Side-chain swaps in a minibinder against a CheW-like domain

The site on this CheW-like domain-containing protein from Silvanigrellaceae poses a mixed chemical problem. Hydrophobic side chains and exposed backbone groups lie among acidic and basic residues, so a binder must cover nonpolar surface while accommodating charges of both signs.

Target sequence: MEFNEDENKYLIFKILNEEYACNLLQIKEVIKPINIKPVPFMVPYFKGIINLRGKIISIIDFRIKISPKFIDKESNGTILIVENYNLSIGVIVDDLVSVQTINNEEIQKNNEMKYSIDIKFIIGNYILKEKPITIIDLLSSISDEELKLINENTNFAINS

Starting binder, 81 residues: RIEVDDDDDDDEFEVHISGGDDDPYVVALIEIAPSQMPNAEFAVTLDGDDYDAEPDQLSDTIVQLRFPNSGKTVTVRALKQ

Here is the predicted structure of the unmutated complex.
């Protein structure tokens, strides 16, 4: 009963002036992007690691991952700690907006649409008060190969 | 377990709980009605003892609280403005 009440709840957030949503069940915690330890030899969107109460968590900047030309010196974003059964990562977004109930029927899928961004983690679109919101699976945005590489380099950085 | 005290003064909020692993804290994301914005305040207790949760206002409608993962009964009550 209690888990069923959260299955259709989505966290709305902003990246580069566009609104996105992810299922609220994936979100464990929200933190400020401070004390990120850089890890060398990584892709630009991998910002490094943090120690969150003894747990080492890799931090990915989604603003850079979606738009590789993005450069933000002020780092005013917000980290979403995203988890499922086997994976815990931190994702930097620009800002949080609200929580919305979105039923599966309300999600628009356009298999023939040409997106300007080639993002395989897009679940669909939702219209809220005439504004489009892109629904994404944050954990699926990191491939198994990327995750393996991040984990290997993170272990090296911890041990140095 | 978390108990929520919802007063009759049109205080509407929903609580979304995460945690319960090895984490020393449990995290609650509280969705609050716009009529209670800004500066929503909460009274939190652990087995009846006052606890200073230090709320984080994440947006106009979302507040985050953290509690020790202690097995104690947590009570959360929104304070009137």
């Amino acid at each position: 009963m209690e888990f069923n009440e959260d299955e259709n709840k989505y966290l709305i957030f902003k990246i580069l002036n566009e609104e996105y949503a992810c299922n609220l069940l994936q979100i464990k915690e929200v933190i400020k992007p401070i004390n990120i330890k850089p890890v060398p030899f990584m892709v630009p969107y991998f910002k490094g690691i943090i120690n969150l109460r003894g747990k080492i968590i890799s931090i990915i900047d989604f603003r850079i991952k979606i738009s590789p030309k993005f450069i933000d010196k002020e780092s005013n974003g917000t980290i979403l700690i995203v988890e499922n059964y086997n994976l815990s990562i931190g994702v930097i977004v620009d800002d949080l907006v609200s929580v919305q109930t979105i039923n599966n029927e309300e999600i628009q899928k356009n298999n023939e649409m040409k997106y300007s961004i080639d993002i395989k983690f897009i679940i669909g679109n939702y219209i809220l008060k005439e504004k489009p919101i892109t629904i994404i699976d944050l954990l699926s945005s990191i491939s198994d190969e990327e995750l393996k590489l991040i984990n290997e380099n993170t272990n090296f950085a911890i041990n140095s | 377990r978390i108990e929520v005290d919802d007063d009759d003064d049109d205080d509407e909020f929903e609580v979304h709980i995460s945690g319960g692993d090895d984490d020393p804290y449990v995290v609650a994301l509280i969705e609050i009605a716009p009529s209670q914005m800004p500066n929503a305040e909460f009274a939190v207790t652990l087995d009846g003892d006052d606890y200073d949760a230090e709320p984080d206002q994440l947006s106009d409608t979302i507040v985050q609280l953290r509690f020790p993962n202690s097995g104690k009964t947590v009570t959360v009550r929104a304070l009137k403005q």

All structures and binding effects described here are computed predictions, and none comes from an experiment. Swaps always refer to the binder. Each design is built on and compared with the current lead, initially the starting binder.

The first design, with D21S, Y25F, V27A and I62T, scores about level with the start and is not kept. Loop residue Ser21 reaches the target's Lys28, while Phe25 and Ala27 preserve packing on its Arg53 and Glu29. Thr62 only grazes the target's Ser98 and Val99, where isoleucine packed. The pose shifts and salt bridges to the target's Lys9 open, so gains and losses may cancel.

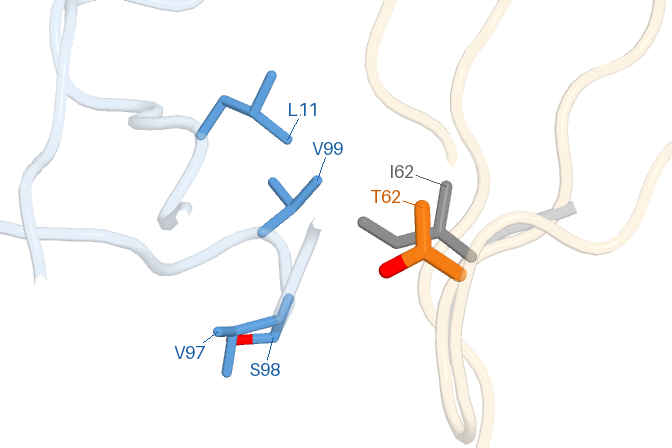
I62T beside target Leu11, Val97, Ser98 and Val99, with the old side chain gray, the new one orange and target residues blue. Each close-up shows one of several predicted models, with close polar atoms joined by dashes; a bond that most other predictions lack is treated as absent in the text.

With E14Q, H16M and L58Y, predicted binding is reduced. These strand swaps remove a salt bridge from position 14 to the target's Lys9 and a hydrogen bond from position 16 to its Asp6. Tyr58 reaches further than leucine, to the target's Ile31, Lys32 and Thr78, but leaves its Leu96, and the pose shifts. The new packing apparently does not repay the lost polar contacts.

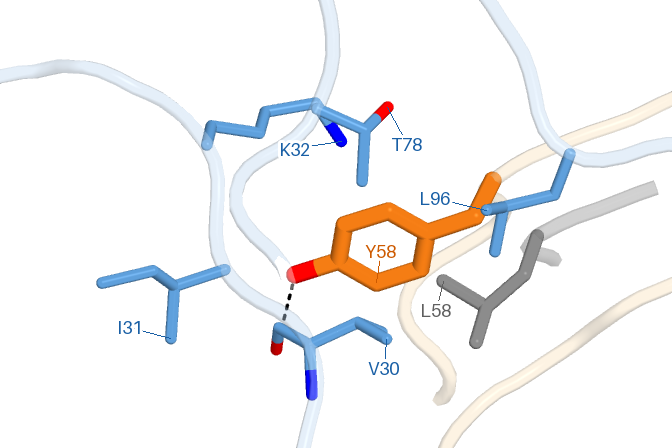
L58Y with target Val30, Ile31, Lys32, Thr78 and Leu96.

A design combining D23A, P24L, I62V and R66Y scores far below the lead. It has no reliable pose, so only the old contacts can be read. The binder's Asp23 paired with the target's Lys28 and Arg53, Pro24 lay against Arg53, and Arg66 paired with the target's Glu29. Removing both charged partners may be costly, but no swap is isolated.

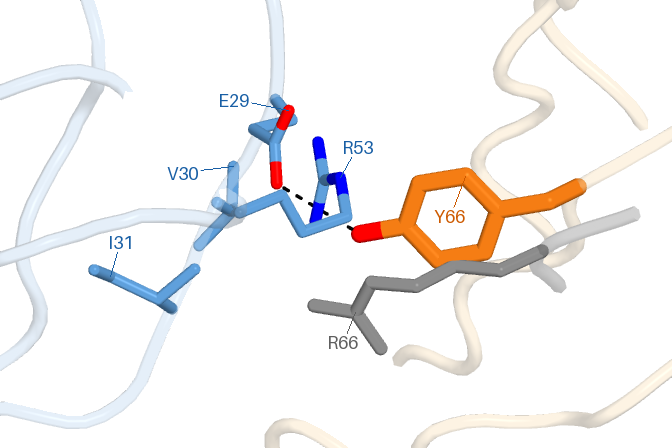
R66Y with target Glu29, Val30, Ile31 and Arg53.

Y25I, V27W and Q64H together are strongly disfavored by the calculation. Again the binder is not placed with confidence. Tryptophan may be too large for the strand position where valine met the target's Glu29, and histidine may not reproduce the hydrogen bond from Gln64 to the backbone of its Val30.

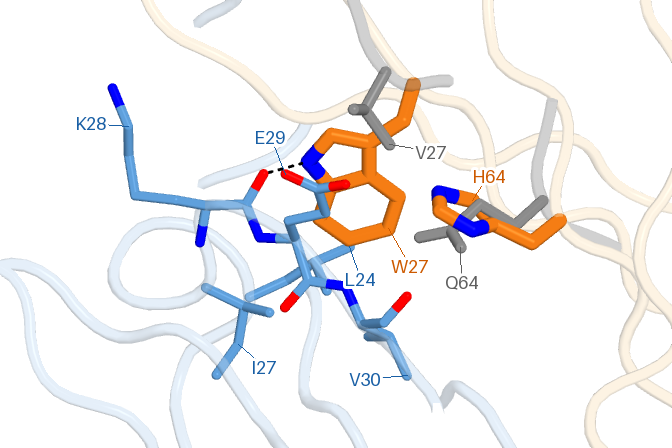
V27W and Q64H near target Ile27, Lys28, Glu29 and Val30.

E14W, D21G and E31Q leave predicted binding essentially unchanged, and the lead stands. The binder's Glu14 and Glu31 both give up salt bridges to the target's Lys9. In exchange, Trp14 covers the target's Leu24 and Val99, and Gln31 hydrogen-bonds to the Val99 backbone. The Lys9 pairings thus appear replaceable.

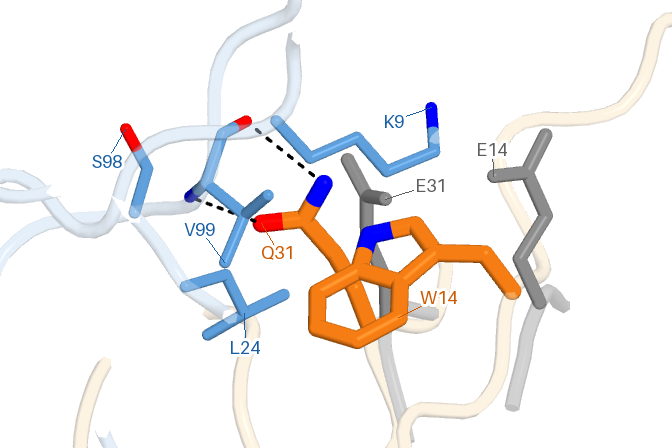
E14W and E31Q with target Lys9, Leu24, Ser98 and Val99.

The pair S59A and T61N outperforms the lead in silico and is carried forward. Ala59 loses serine's hydrogen bond to the target's Val97 backbone but still packs on its Leu96 and Val97. In the adjoining loop, where threonine made only glancing contact, Asn61 rests on the target's Ser98 and hydrogen-bonds to its Val99 backbone. The amide plausibly has the reach to satisfy this strand.

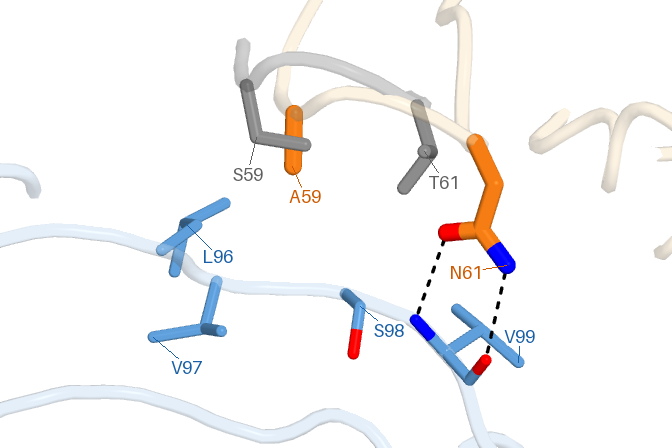
S59A and T61N along target Leu96, Val97, Ser98 and Val99.

Adding A59V and R66E makes the binder less likely to bind, by the model. Val59 extends its packing to the target's Ser98, while the binder's Asn61 loses that contact. Glu66 pairs with the target's Arg53 but gives up arginine's contacts with its Glu29 and Val30 backbone, which may be a poor trade.

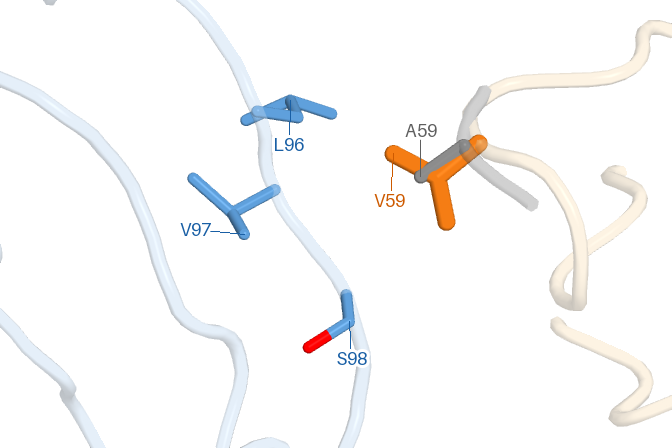
A59V against target Leu96, Val97 and Ser98.

D23E, E31D and R66Q also underperform in silico. The longer Glu23 pairs with the target's Lys28 and Lys55 instead of Arg53, while Asp31 retains the salt bridge to its Lys9. Gln66, like glutamate before it, fails to engage the target's Glu29, suggesting that this contact matters.

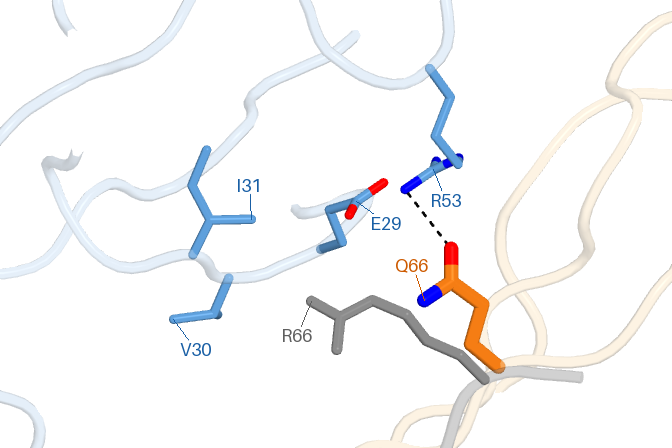
R66Q with target Glu29, Val30, Ile31 and Arg53.

For D23W, L58W and A59I, predicted binding is sharply reduced. No dependable pose emerges. Trp23 cannot form aspartate's salt bridge to the target's Arg53, and the other swaps add bulk where the binder's strand meets the target's Val30, Leu96 and Val97, possibly crowding it.

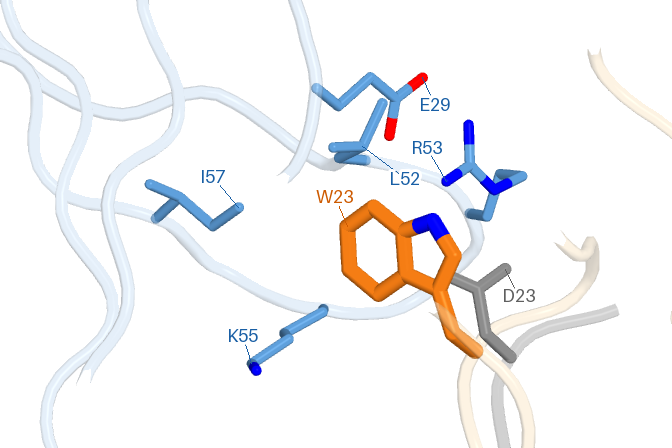
D23W laid onto the earlier design's pose, near target Glu29, Leu52, Arg53, Lys55 and Ile57.

The design with D6A, G20P and D60E scores above the lead and replaces it. The contacts do not explain this: positions 6 and 20 make no steady contact, and Glu60, like aspartate, only brushes the target's Val97. Proline might stiffen the binder's loop.

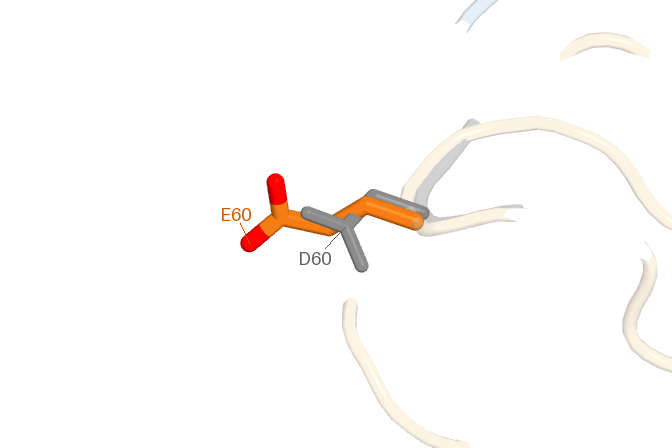
D60E, with no target residue close enough to be drawn.

The calculation heavily disfavors L29Q, E31D, N61E and Q64F. The pose is too uncertain to interpret. Phe64 has no side-chain group to bond with the target's Val30 backbone, Glu61 lacks the amide that bonded to its Val99 backbone, and Gln29 puts a polar group where leucine met its Ile27.

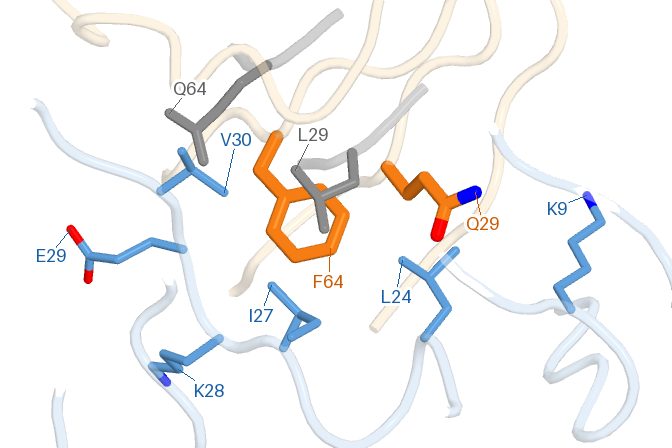
Q64F and L29Q near target Leu24, Ile27, Glu29 and Val30.

D7L, L29F and I62L improve predicted binding and give a new lead. The strand residue Phe29 spans the target's Leu24, Ile27 and Glu29, whereas leucine reached only Ile27, so the ring probably buries more nonpolar surface. Leu62 stays on the target's Val99, and Leu7 makes no steady contact. The binder's Glu60 also gains a backbone-to-backbone hydrogen bond with the target's Val97.

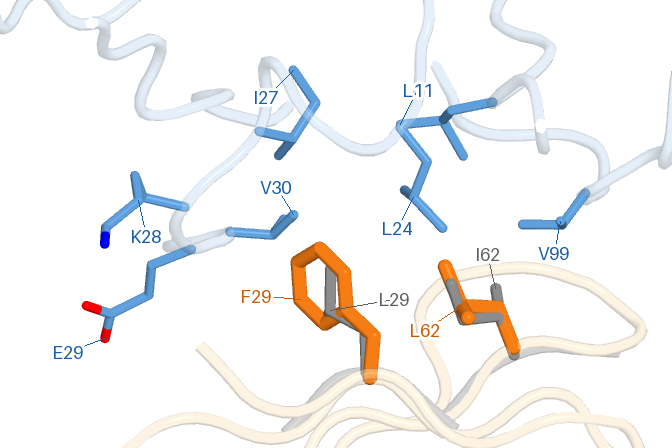
L29F and I62L with target Leu11, Leu24, Ile27, Glu29 and Val99.

With V4I, D5V, Y25L and R66Y, the design is more likely to bind, by the model, and all four swaps are kept. Ile4, in the N-terminal loop, newly packs on the target's Asp6 and Leu24 and bonds to Asp6 through its backbone. The binder's Arg1 also pairs with that aspartate, although Val5 forfeits a salt bridge to the target's Lys9. Leu25 stays on the target's Arg53. Tyr66 packs on and hydrogen-bonds to the target's Glu29 without placing a positive charge beside Arg53. R66Y also appeared in a much poorer design, so the accompanying residues evidently matter.

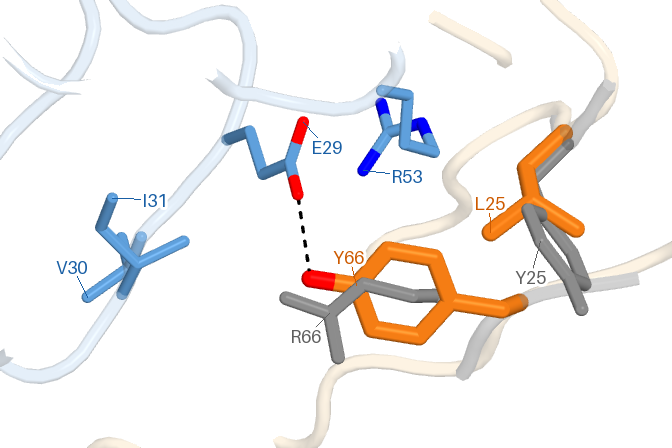
R66Y and Y25L with target Glu29, Val30, Ile31 and Arg53.

I4Y, L25A, A59I and Q64T score far below this lead. Tyr4 adds packing on the target's Lys9 but loses the backbone bond to its Asp6, and the binder's Arg1 loses its salt bridge and backbone contacts. Ala25 and Ile59 still touch the target, but Thr64 is probably too short to reach its Val30.

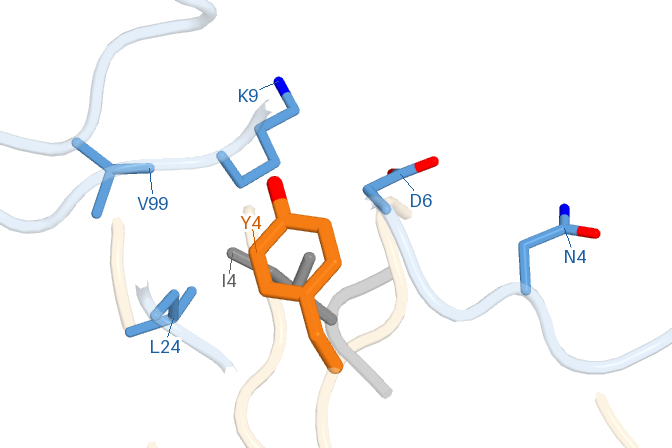
I4Y among target Asn4, Asp6, Lys9, Leu24 and Val99.

The swaps P34A and F67L reduce predicted binding. Neither position contacts the target steadily, yet the binder's Arg1 and Ile4 lose their polar links to its Asp6. Any effect is presumably indirect, perhaps through the binder's fold.

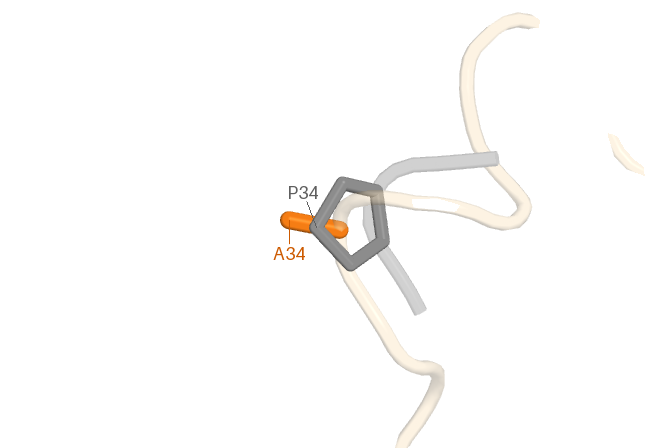
P34A, with no target residue near enough to be shown.

V27R with N61S underperforms by a wide margin in silico. Arg27 gains a salt bridge to the target's Glu29 but sits close to the like charge of its Arg53. The shorter Ser61 loses asparagine's hold on the target's Ser98 and Val99, and the binder's Arg1 again loses its polar contacts. Either swap could be responsible.

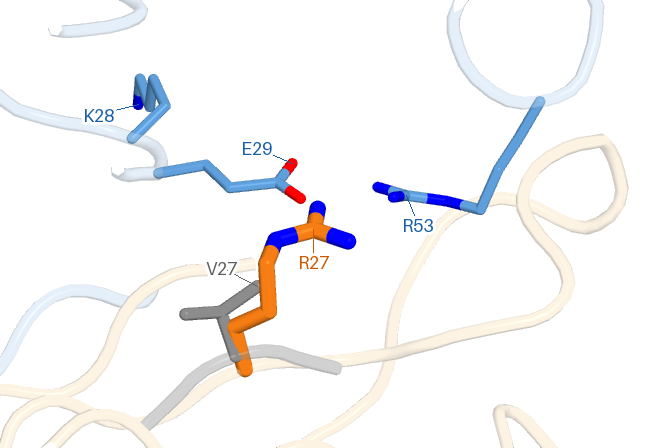
V27R with target Lys28, Glu29 and Arg53.

D11E, V27S and F67L score about the same as the lead and are not adopted. Ser27 only skims the target's Lys28 and Glu29, while the binder's Phe29 picks up packing on that glutamate. Positions 11 and 67 make no steady contact. F67L is tolerated here, which points tentatively to P34A as the cause of the earlier decline.

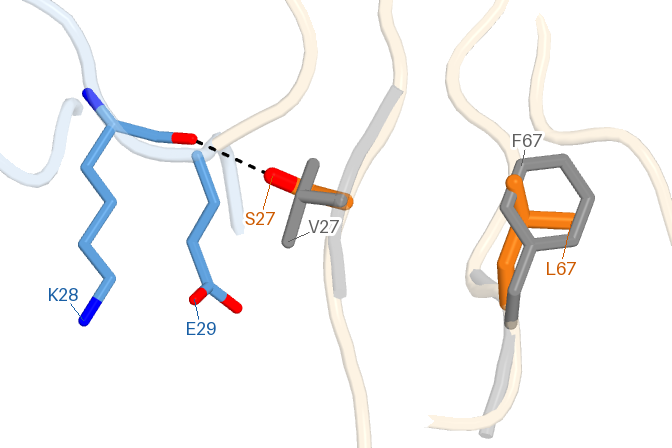
V27S and F67L, with target Lys28 and Glu29.

The best design overall carries V4I, D5V, D6A, D7L, G20P, Y25L, L29F, S59A, D60E, T61N, I62L and R66Y. It scores far above the start, and its interface is predicted with confidence.

Final binder: RIEIVALDDDDEFEVHISGPDDDPLVVAFIEIAPSQMPNAEFAVTLDGDDYDAEPDQLAENLVQLYFPNSGKTVTVRALKQ

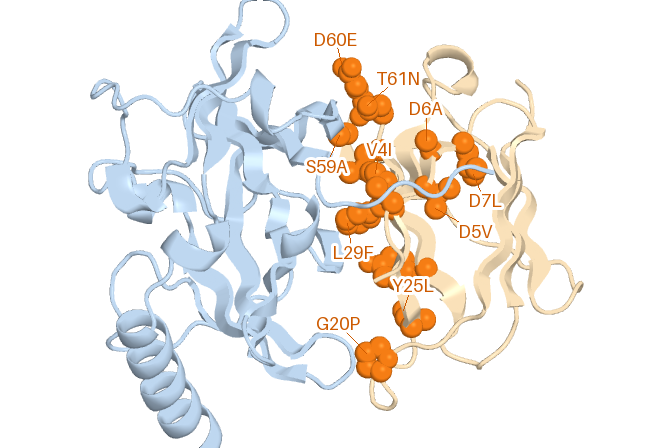
The final complex, with the target pale blue, the binder pale orange and side chains that differ from the start as orange spheres.

Because the swaps came in groups, the preferences at individual positions remain inferences. Along the target's strand from Leu96 to Val99, the predictions favor a small residue at binder position 59, asparagine at 61 and leucine at 62. Beside the target's Val30, they favor leucine at 58 and a backbone-bonding glutamine at 64. The target's Leu24 and Ile27 suit hydrophobic cover from the binder's Ile4 and Phe29, with its Arg1 pairing with the target's Asp6 nearby. Around the target's Arg53 and Glu29, the predictions favor aspartate at 23, a small neutral residue at 27 and a side chain at 66 that engages the glutamate, such as tyrosine or arginine. Salt bridges to the target's Lys9 appear less critical. The calculations argue against extra bulk at 27, 58 and 59, against positive charge at 27, and against giving up Asp23, Asn61 or Gln64.